# Nanobody mutations at an acidic surface of archease

This site on archease from a Chloroflexota bacterium poses a mixed chemical problem. Acidic side chains lie among aromatic and aliphatic ones, so a binder must cover nonpolar surface without stranding charges away from water.

Target sequence: MNDTLAGFEELSHTADLEIKVWGDDLASLFLAAADGLFHLSGIEDYEEGFSAVKETISLDAMDYEGLLILFLEELLYRLTEDYMLFSIEKLSISTAFSLKAKLRGTQIKSYQRDIKAVTYHRLNIRETDHGYEVNIVFDI

Starting nanobody: DVQLQASGGGSVQAGGSLRLSCVASQNISIFRTVGWYRQVPGSQRERVALIYGTSGGYAGSVEGRFTISRDNAKNSIYLQMNNLKPEDSAVYYCRAVRGRPYWGQGTQVTVSS

Predicted structure:
């Protein structure tokens, strides 16, 4: 048999996307997760030189996994419903599973991938030697 | 579906003023994001002014000269353009976003020196 020295098999990516996210603390983990969401969306942006608008959000959940879902869904909603790309200017997360964020955003031209939801599938924030990490599955 | 009708364009000398209007076929209060864009032939459409909720934003080239506003009772979005310059000459489009962008037809603004 030719143990074919080169080859690949594309596994199905038709239903889901998954990323691994890490951060030194919960706030940096959440920020990295937001960056991952926007990267996966394939943002087409306008040139700079436009003043940003600001918004604040406050969220409460029953655990940090739930809080992460609510946080990413707030950003995703604004992206897909309002065509607003919000980056996080300030973020605080409490031990009572509360989050406050100051957002800064502008209008985008478009996004290439329609992420429909952030899922709870195998969602588990785990503590590591270097802080925290989590795998996040997105429904597309 | 929402239809947007832009008007108020015209010719004006540099330093002059124009007020653009954009009337929606439906209640525009459902749109958190409304704005004005402009396009010069051969170029990409660029952002001019934006309202998101109660906040607004502007392109640097128009800040201090242009003011965006909305009147939900009249289903209208406005752009007050003061101290117009020749480089403001373009086709101006209004935009409202809910799940997808909705665009008005353009209205031509021509600023002569």
């Amino acid at each position: 048999m030719n143990d074919t020295l080169a080859g690949f098999e594309e596994l199905s990516h038709t239903a889901d996307l998954e990323i691994k996210v890490w951060g030194d603390d919960l706030a940096s983990l959440f920020l990295a997760a937001a960056d991952g969401l926007f990267h996966l969306s394939g943002i087409e942006d306008y040139e700079e030189g436009f003043s940003a608008v600001k918004e604040t959000i406050s969220l409460d959940a029953m655990d940090y996994e739930g809080l992460l879902i609510l946080f990413l869904e707030e950003l995703l909603y604004r992206l897909t419903e309002d065509y607003m790309l919000f980056s996080i200017e300030k973020l605080s997360i409490s031990t009572a599973f509360s989050l406050k964020a100051k957002l800064r955003g502008t209008q985008i031209k478009s996004y290439q991938r329609d992420i429909k939801a952030v899922t709870y599938h195998r969602l588990n924030i785990r503590e590591t030697d270097h802080g925290y990490e989590v795998n996040i599955v997105f429904d597309i | 579906d929402v239809q947007l009708q832009a008007s108020g364009g015209g010719s004006v000398q540099a330093g002059g003023s124009l007020r653009l209007s954009c009337v929606a076929s439906q209640n525009i209060s459902i749109f958190r994001t409304v704005g004005w864009y402009r396009q010069v032939p051969g170029s990409q459409r660029e952002r001019v002014a934006l309202i998101y909720g109660t906040s607004g934003g502007y392109a640097g080239s128009v800040e201090g000269r242009f003011t965006i506003s909305r009147d939900n009772a009249k289903n209208s979005i406005y752009l007050q353009m003061n101290n117009l310059k020749p480089e403001d000459s373009a086709v101006y489009y209004c935009r409202a976003v809910r799940g997808r962008p909705y665009w008005g037809q353009g209205t031509q603004v021509t600023v002569s020196s």

All structures and outcomes here are computed rather than measured, with each mutant judged by scoring the interface of its predicted complex. Numbering is sequential along each chain, not by an antibody scheme. Every mutation is made in the nanobody, on the best design so far, called the template.

## 1. Glycine 99 to tyrosine

Changing glycine 99 to tyrosine in CDR3 is predicted to be neutral, and the template keeps glycine. Both residues form a backbone-to-backbone hydrogen bond with target Glu81. The ring adds packing against that glutamate, to no evident advantage.

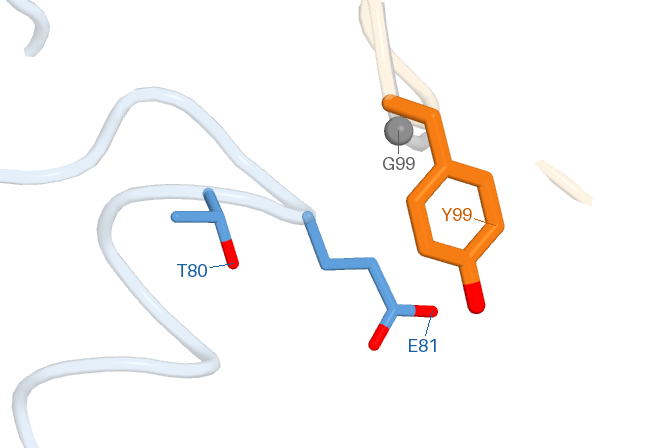
Glycine 99 to tyrosine beside target Thr80 and Glu81, with the old residue gray, the new orange and the target blue. Each close-up shows one of several predicted models, with close polar atoms joined by dashes; some don't hold up in repeat predictions, and the text doesn't count them.

## 2. Alanine 59 to glutamine

Alanine 59 to glutamine in CDR2 is expected to enhance affinity and enters the template. Alanine only grazes target Gly49 and Phe50, whereas glutamine rests against Glu48 and Phe50. Binder Glu46 and Arg47 also gain contacts with target Glu48, and Arg47 forms a salt bridge to target Asp45. The longer side chain may help seat this acidic loop.

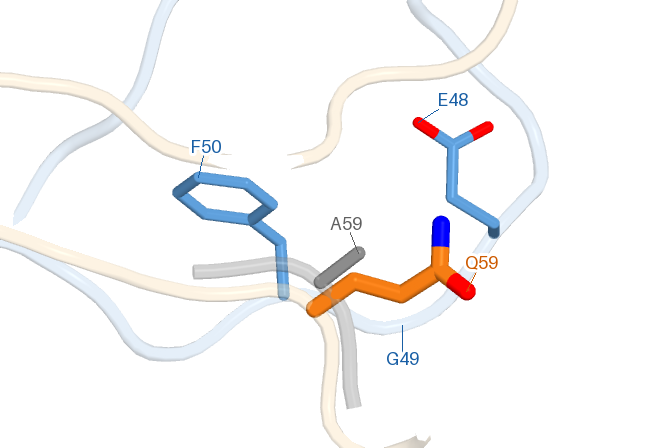
Alanine 59 to glutamine with target Glu48, Gly49 and Phe50.

## 3. Tyrosine 58 to tryptophan

The CDR2 mutation tyrosine 58 to tryptophan is predicted to be strongly deleterious and is dropped. The tyrosine hydrogen-bonds through its backbone to target Ser51, while the mutant cannot be placed reliably. Tryptophan has the same backbone groups, so those bonds alone do not explain the loss.

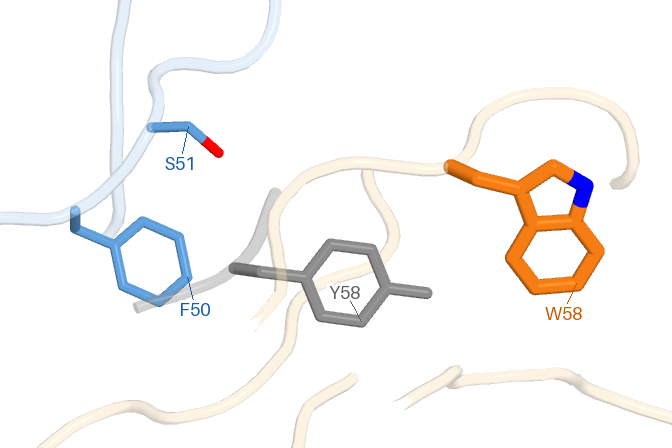
Tyrosine 58 to tryptophan, overlaid on the template's pose near target Phe50 and Ser51.

## 4. Serine 55 to phenylalanine, glutamine 59 to histidine

Together, serine 55 to phenylalanine and glutamine 59 to histidine are predicted to weaken binding, so neither CDR2 change is kept. Phenylalanine lies against target Ala52 and Val53 but gives up serine's hydrogen bond to the Lys54 backbone. Histidine still meets target Phe50 but leaves Glu48. Either loss could be responsible.

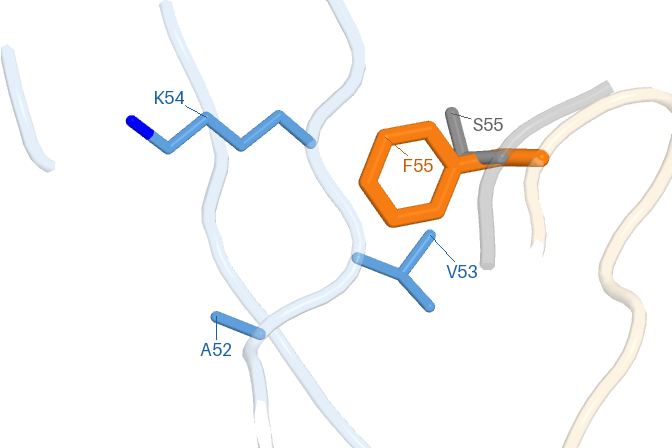
Serine 55 to phenylalanine with target Ala52, Val53 and Lys54.

## 5. Serine 55 to glycine, valine 97 to tryptophan

Combining serine 55 to glycine with valine 97 to tryptophan in CDR3 is far inferior by the score, and the template stands. No dependable binding arrangement emerges. Glycine removes a side chain that meets target Val53, and tryptophan may be too large for valine's place against target Asp82 and Tyr83, but the effects cannot be separated.

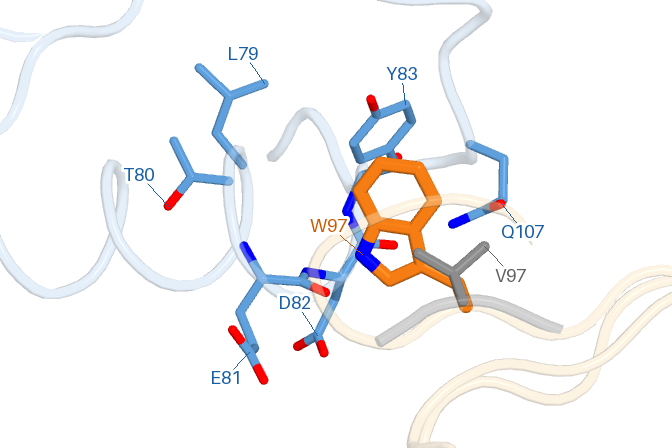
Valine 97 to tryptophan, overlaid on the template's pose near target Asp82, Tyr83 and Gln107.

## 6. Threonine 33 to valine

In CDR1, threonine 33 to valine is predicted to be beneficial and is carried forward. Swapping hydroxyl for methyl trades a hydrogen bond to the target's Asp82 backbone for packing on that residue, while contact with target Gln107 persists. Binder Tyr52 also gains contact with target Glu55 and a hydrogen bond to Arg78. Perhaps threonine's bond does not repay the cost of shedding water.

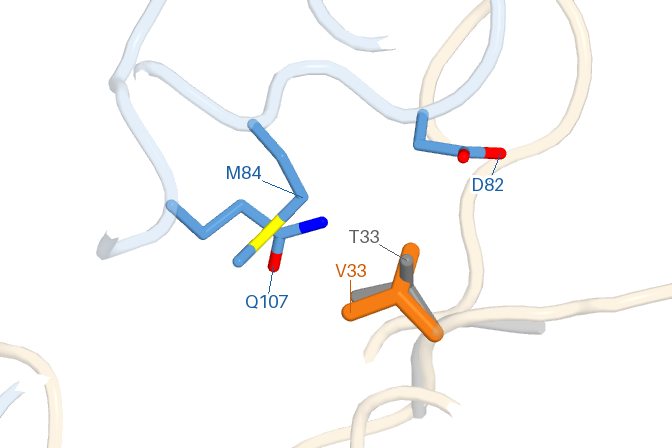
Threonine 33 to valine with target Asp82, Met84 and Gln107.

## 7. Leucine 50 to tyrosine

Leucine 50 to tyrosine in CDR2 is expected to reduce affinity greatly, so leucine stays. Both touch target Phe50 and Gln107, and tyrosine also reaches Val53, Met84 and Thr106. However, binder Arg47 loses a salt bridge to target Glu48, and binder Tyr52 its bond to target Arg78. The larger ring may gain its contacts by displacing its neighbors.

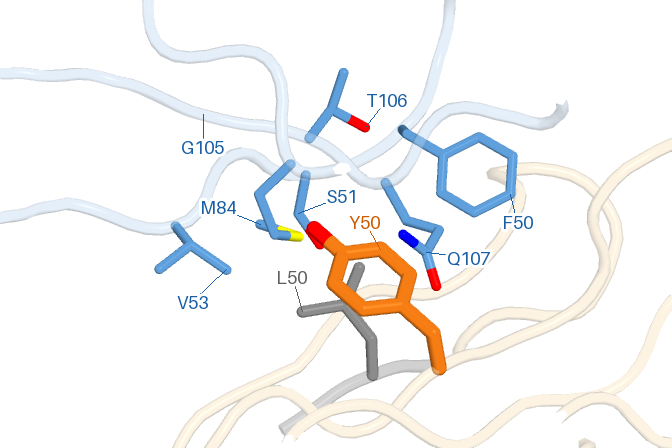
Leucine 50 to tyrosine among target Phe50, Val53, Met84, Thr106 and Gln107.

## 8. Valine 33 to glutamine, tyrosine 52 to phenylalanine

Pairing valine 33 to glutamine with tyrosine 52 to phenylalanine in CDR2 is predicted to weaken binding sharply, and both are discarded. Glutamine restores a hydrogen bond to the target's Asp82 backbone. Phenylalanine keeps most of the ring packing but lacks the hydroxyl for bonding to target Arg78 and Asp82. That is a plausible cost, although this mutant does not isolate it.

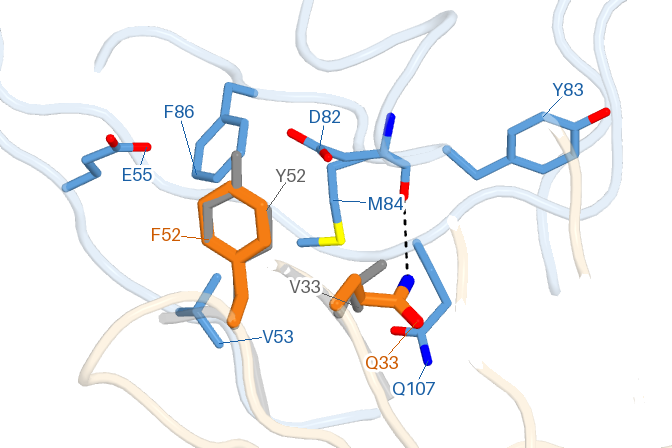
Valine 33 to glutamine and tyrosine 52 to phenylalanine with target Val53, Asp82, Met84 and Phe86.

## 9. Tyrosine 58 to glutamate

Mutating tyrosine 58 to glutamate is far inferior by the score and is not adopted. The backbone pairing with target Ser51 gives way to an uncertain placement. An added charge may be unwelcome on this acidic surface, but neutral tryptophan also fares badly, suggesting a need for tyrosine's particular shape.

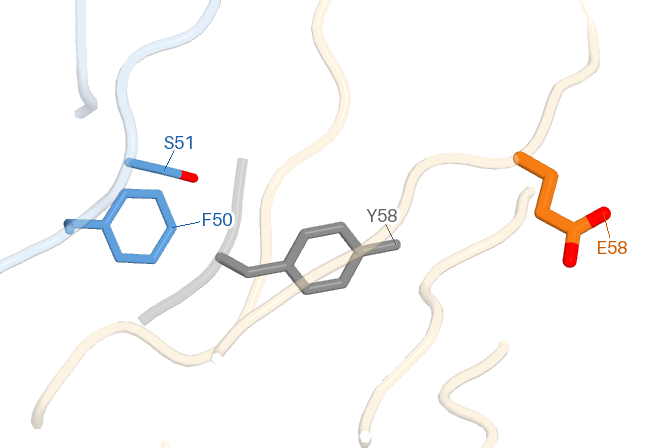
Tyrosine 58 to glutamate, overlaid on the template's pose near target Phe50 and Ser51.

## 10. Tyrosine 52 to alanine

Trimming tyrosine 52 to alanine is expected to reduce affinity, leaving the template unchanged. Tyrosine spans target Val53, Glu55, Asp82, Met84 and Phe86 and hydrogen-bonds to Arg78 and Asp82. Alanine reaches only Val53, probably leaving this mixed patch poorly covered.

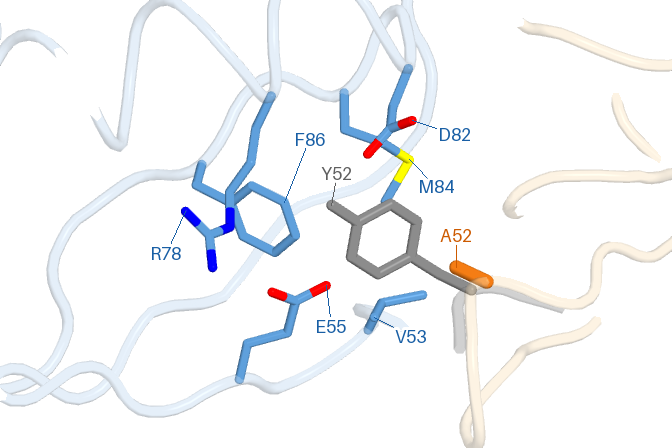
Tyrosine 52 to alanine with target Val53, Glu55, Arg78, Asp82, Met84 and Phe86.

## 11. Arginine 32 to glycine, glycine 57 to alanine

Arginine 32 to glycine in CDR1, with glycine 57 to alanine in CDR2, is predicted to be deleterious and is set aside. The arginine's salt bridge to target Asp82 disappears, while alanine settles against target Phe50 and Ser51, which glycine only skims. The lost charge pair may outweigh that packing, or alanine may itself strain the loop.

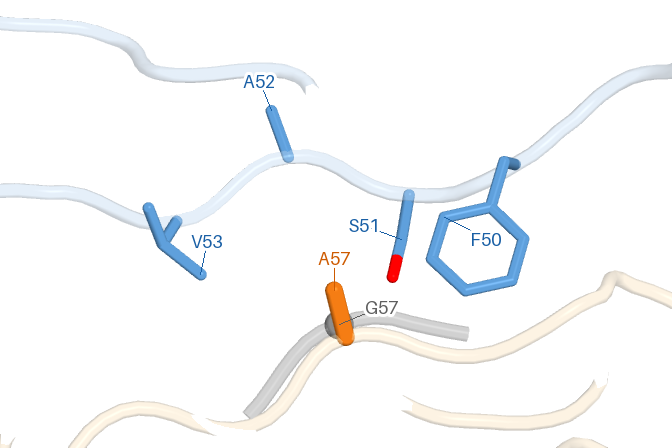
Glycine 57 to alanine beside target Phe50, Ser51, Ala52 and Val53.

## 12. Leucine 50 to threonine, valine 97 to leucine

The mutant with leucine 50 to threonine and valine 97 to leucine is predicted to bind much more weakly and goes no further. The short threonine hardly reaches target Phe50 and leaves Gln107. The new leucine holds target Tyr83 but not Asp82. Packing thins at both positions, so either may contribute.

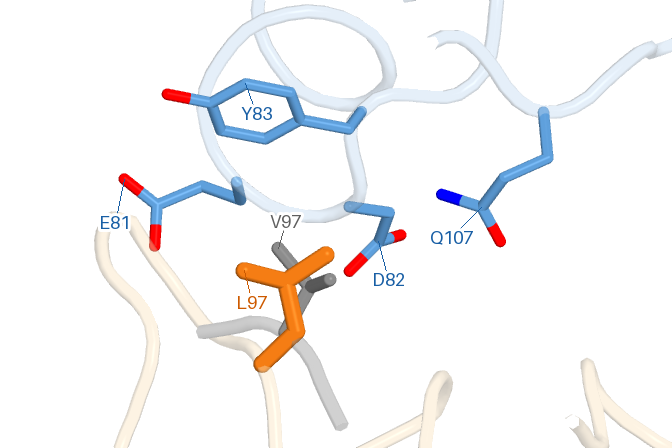
Valine 97 to leucine with target Glu81, Asp82, Tyr83 and Gln107.

## 13. Tyrosine 58 to leucine, glycine 99 to glutamate

Jointly, tyrosine 58 to leucine and glycine 99 to glutamate are predicted to be highly deleterious, and neither is retained. The original residues make backbone bonds to target Ser51 and Glu81, respectively, but the mutant complex is too uncertain to interpret. The result fits the sensitivity of binder position 58, though repulsion from target Glu81 is also possible.

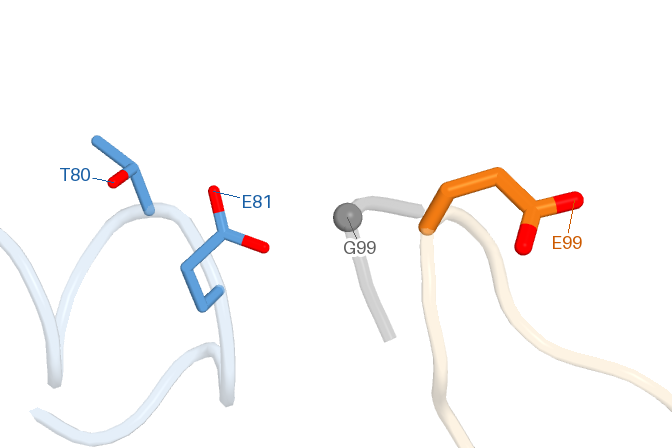
Glycine 99 to glutamate beside target Thr80 and Glu81.

## 14. Tyrosine 52 to arginine

Tyrosine 52 to arginine is inferior by the score, so tyrosine remains. Arginine forms salt bridges with target Glu55 and Asp82 and still meets Phe86. Yet it abandons target Val53 and Met84 and puts positive charge near Arg78. The new ion pairs apparently cannot offset those costs.

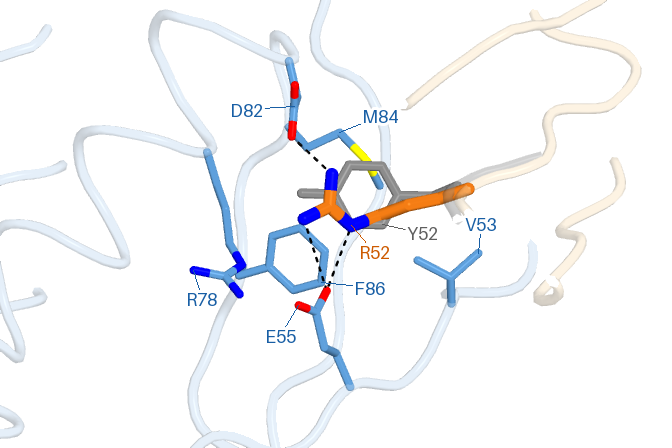
Tyrosine 52 to arginine among target Glu55, Arg78, Asp82, Met84 and Phe86.

## 15. Tyrosine 52 to glutamate, serine 55 to valine

With tyrosine 52 to glutamate and serine 55 to valine, affinity is expected to fall steeply, and the template is kept. Glutamate touches only target Val53 and may be repelled by Glu55 and Asp82. Valine makes no lasting contact, forfeiting serine's hold on target Val53 and Lys54. Both mutations could share in the decline.

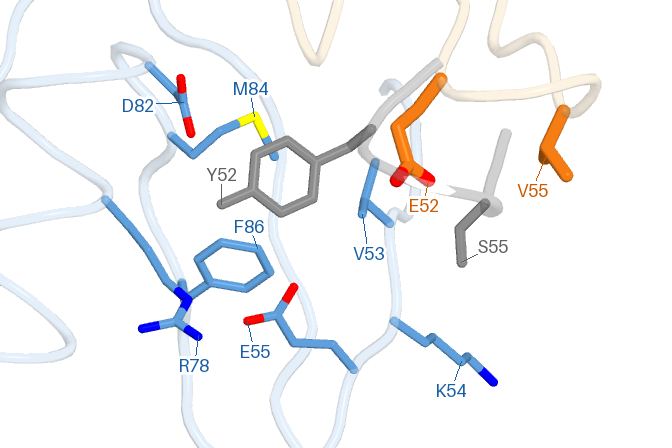
Tyrosine 52 to glutamate and serine 55 to valine with target Val53, Lys54, Glu55 and Asp82.

## 16. Glycine 56 to tyrosine, valine 97 to threonine

Glycine 56 to tyrosine in CDR2, with valine 97 to threonine, is predicted to strengthen binding, and both join the template. Threonine, similar to valine in shape, preserves packing on target Asp82 and Tyr83 and adds a hydrogen bond to Gln107. The tyrosine, like glycine before it, only brushes the strand around target Val53. Meanwhile, binder Tyr52 shifts a hydrogen bond from target Asp82 to Glu55. Threonine's new bond is a plausible contributor, but neither mutation is tested alone.

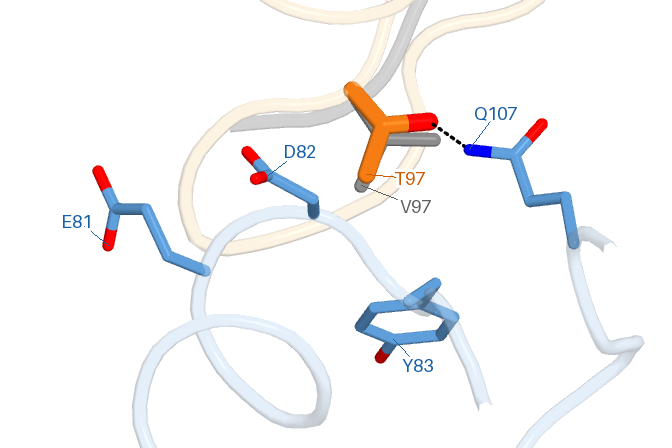
Valine 97 to threonine with target Glu81, Asp82, Tyr83 and Gln107.

## The resulting design

Mutant 16 is the best overall, far superior to the start by the score and with a confidently predicted interface. It carries threonine 33 to valine, glycine 56 to tyrosine, alanine 59 to glutamine and valine 97 to threonine.

Final sequence: DVQLQASGGGSVQAGGSLRLSCVASQNISIFRVVGWYRQVPGSQRERVALIYGTSYGYQGSVEGRFTISRDNAKNSIYLQMNNLKPEDSAVYYCRATRGRPYWGQGTQVTVSS

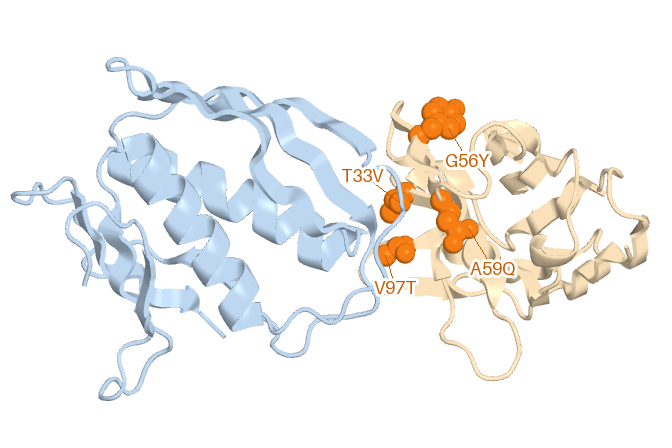
The final complex, with the target pale blue, the nanobody pale orange and side chains that differ from the start as orange spheres.

## What this target wants

The predictions favor tyrosine at binder position 52, where its ring covers target Val53, Met84 and Phe86 and its hydroxyl bonds to neighboring charged residues. In the binder they also favor nonpolar Val33, medium-sized aliphatic Leu50, the reach of glutamine at 59, and Tyr58, although its contacts leave that preference unexplained. Evidence from paired mutations alone supports positively charged Arg32, small polar Ser55, and compact Thr97 alongside Tyr56.

The binder's framework residues Tyr37, Gln44 and Arg47 also carry the modelled interface but are untested. Backbone bonds join binder positions 58, 60 and 99 to target Ser51, Gly49 and Glu81, respectively.

The predictions disfavor replacing binder Tyr58, putting a small or charged residue at 52, and enlarging 50 to tyrosine. Extra contacts or salt bridges appear not to help when they come at the expense of the existing fit.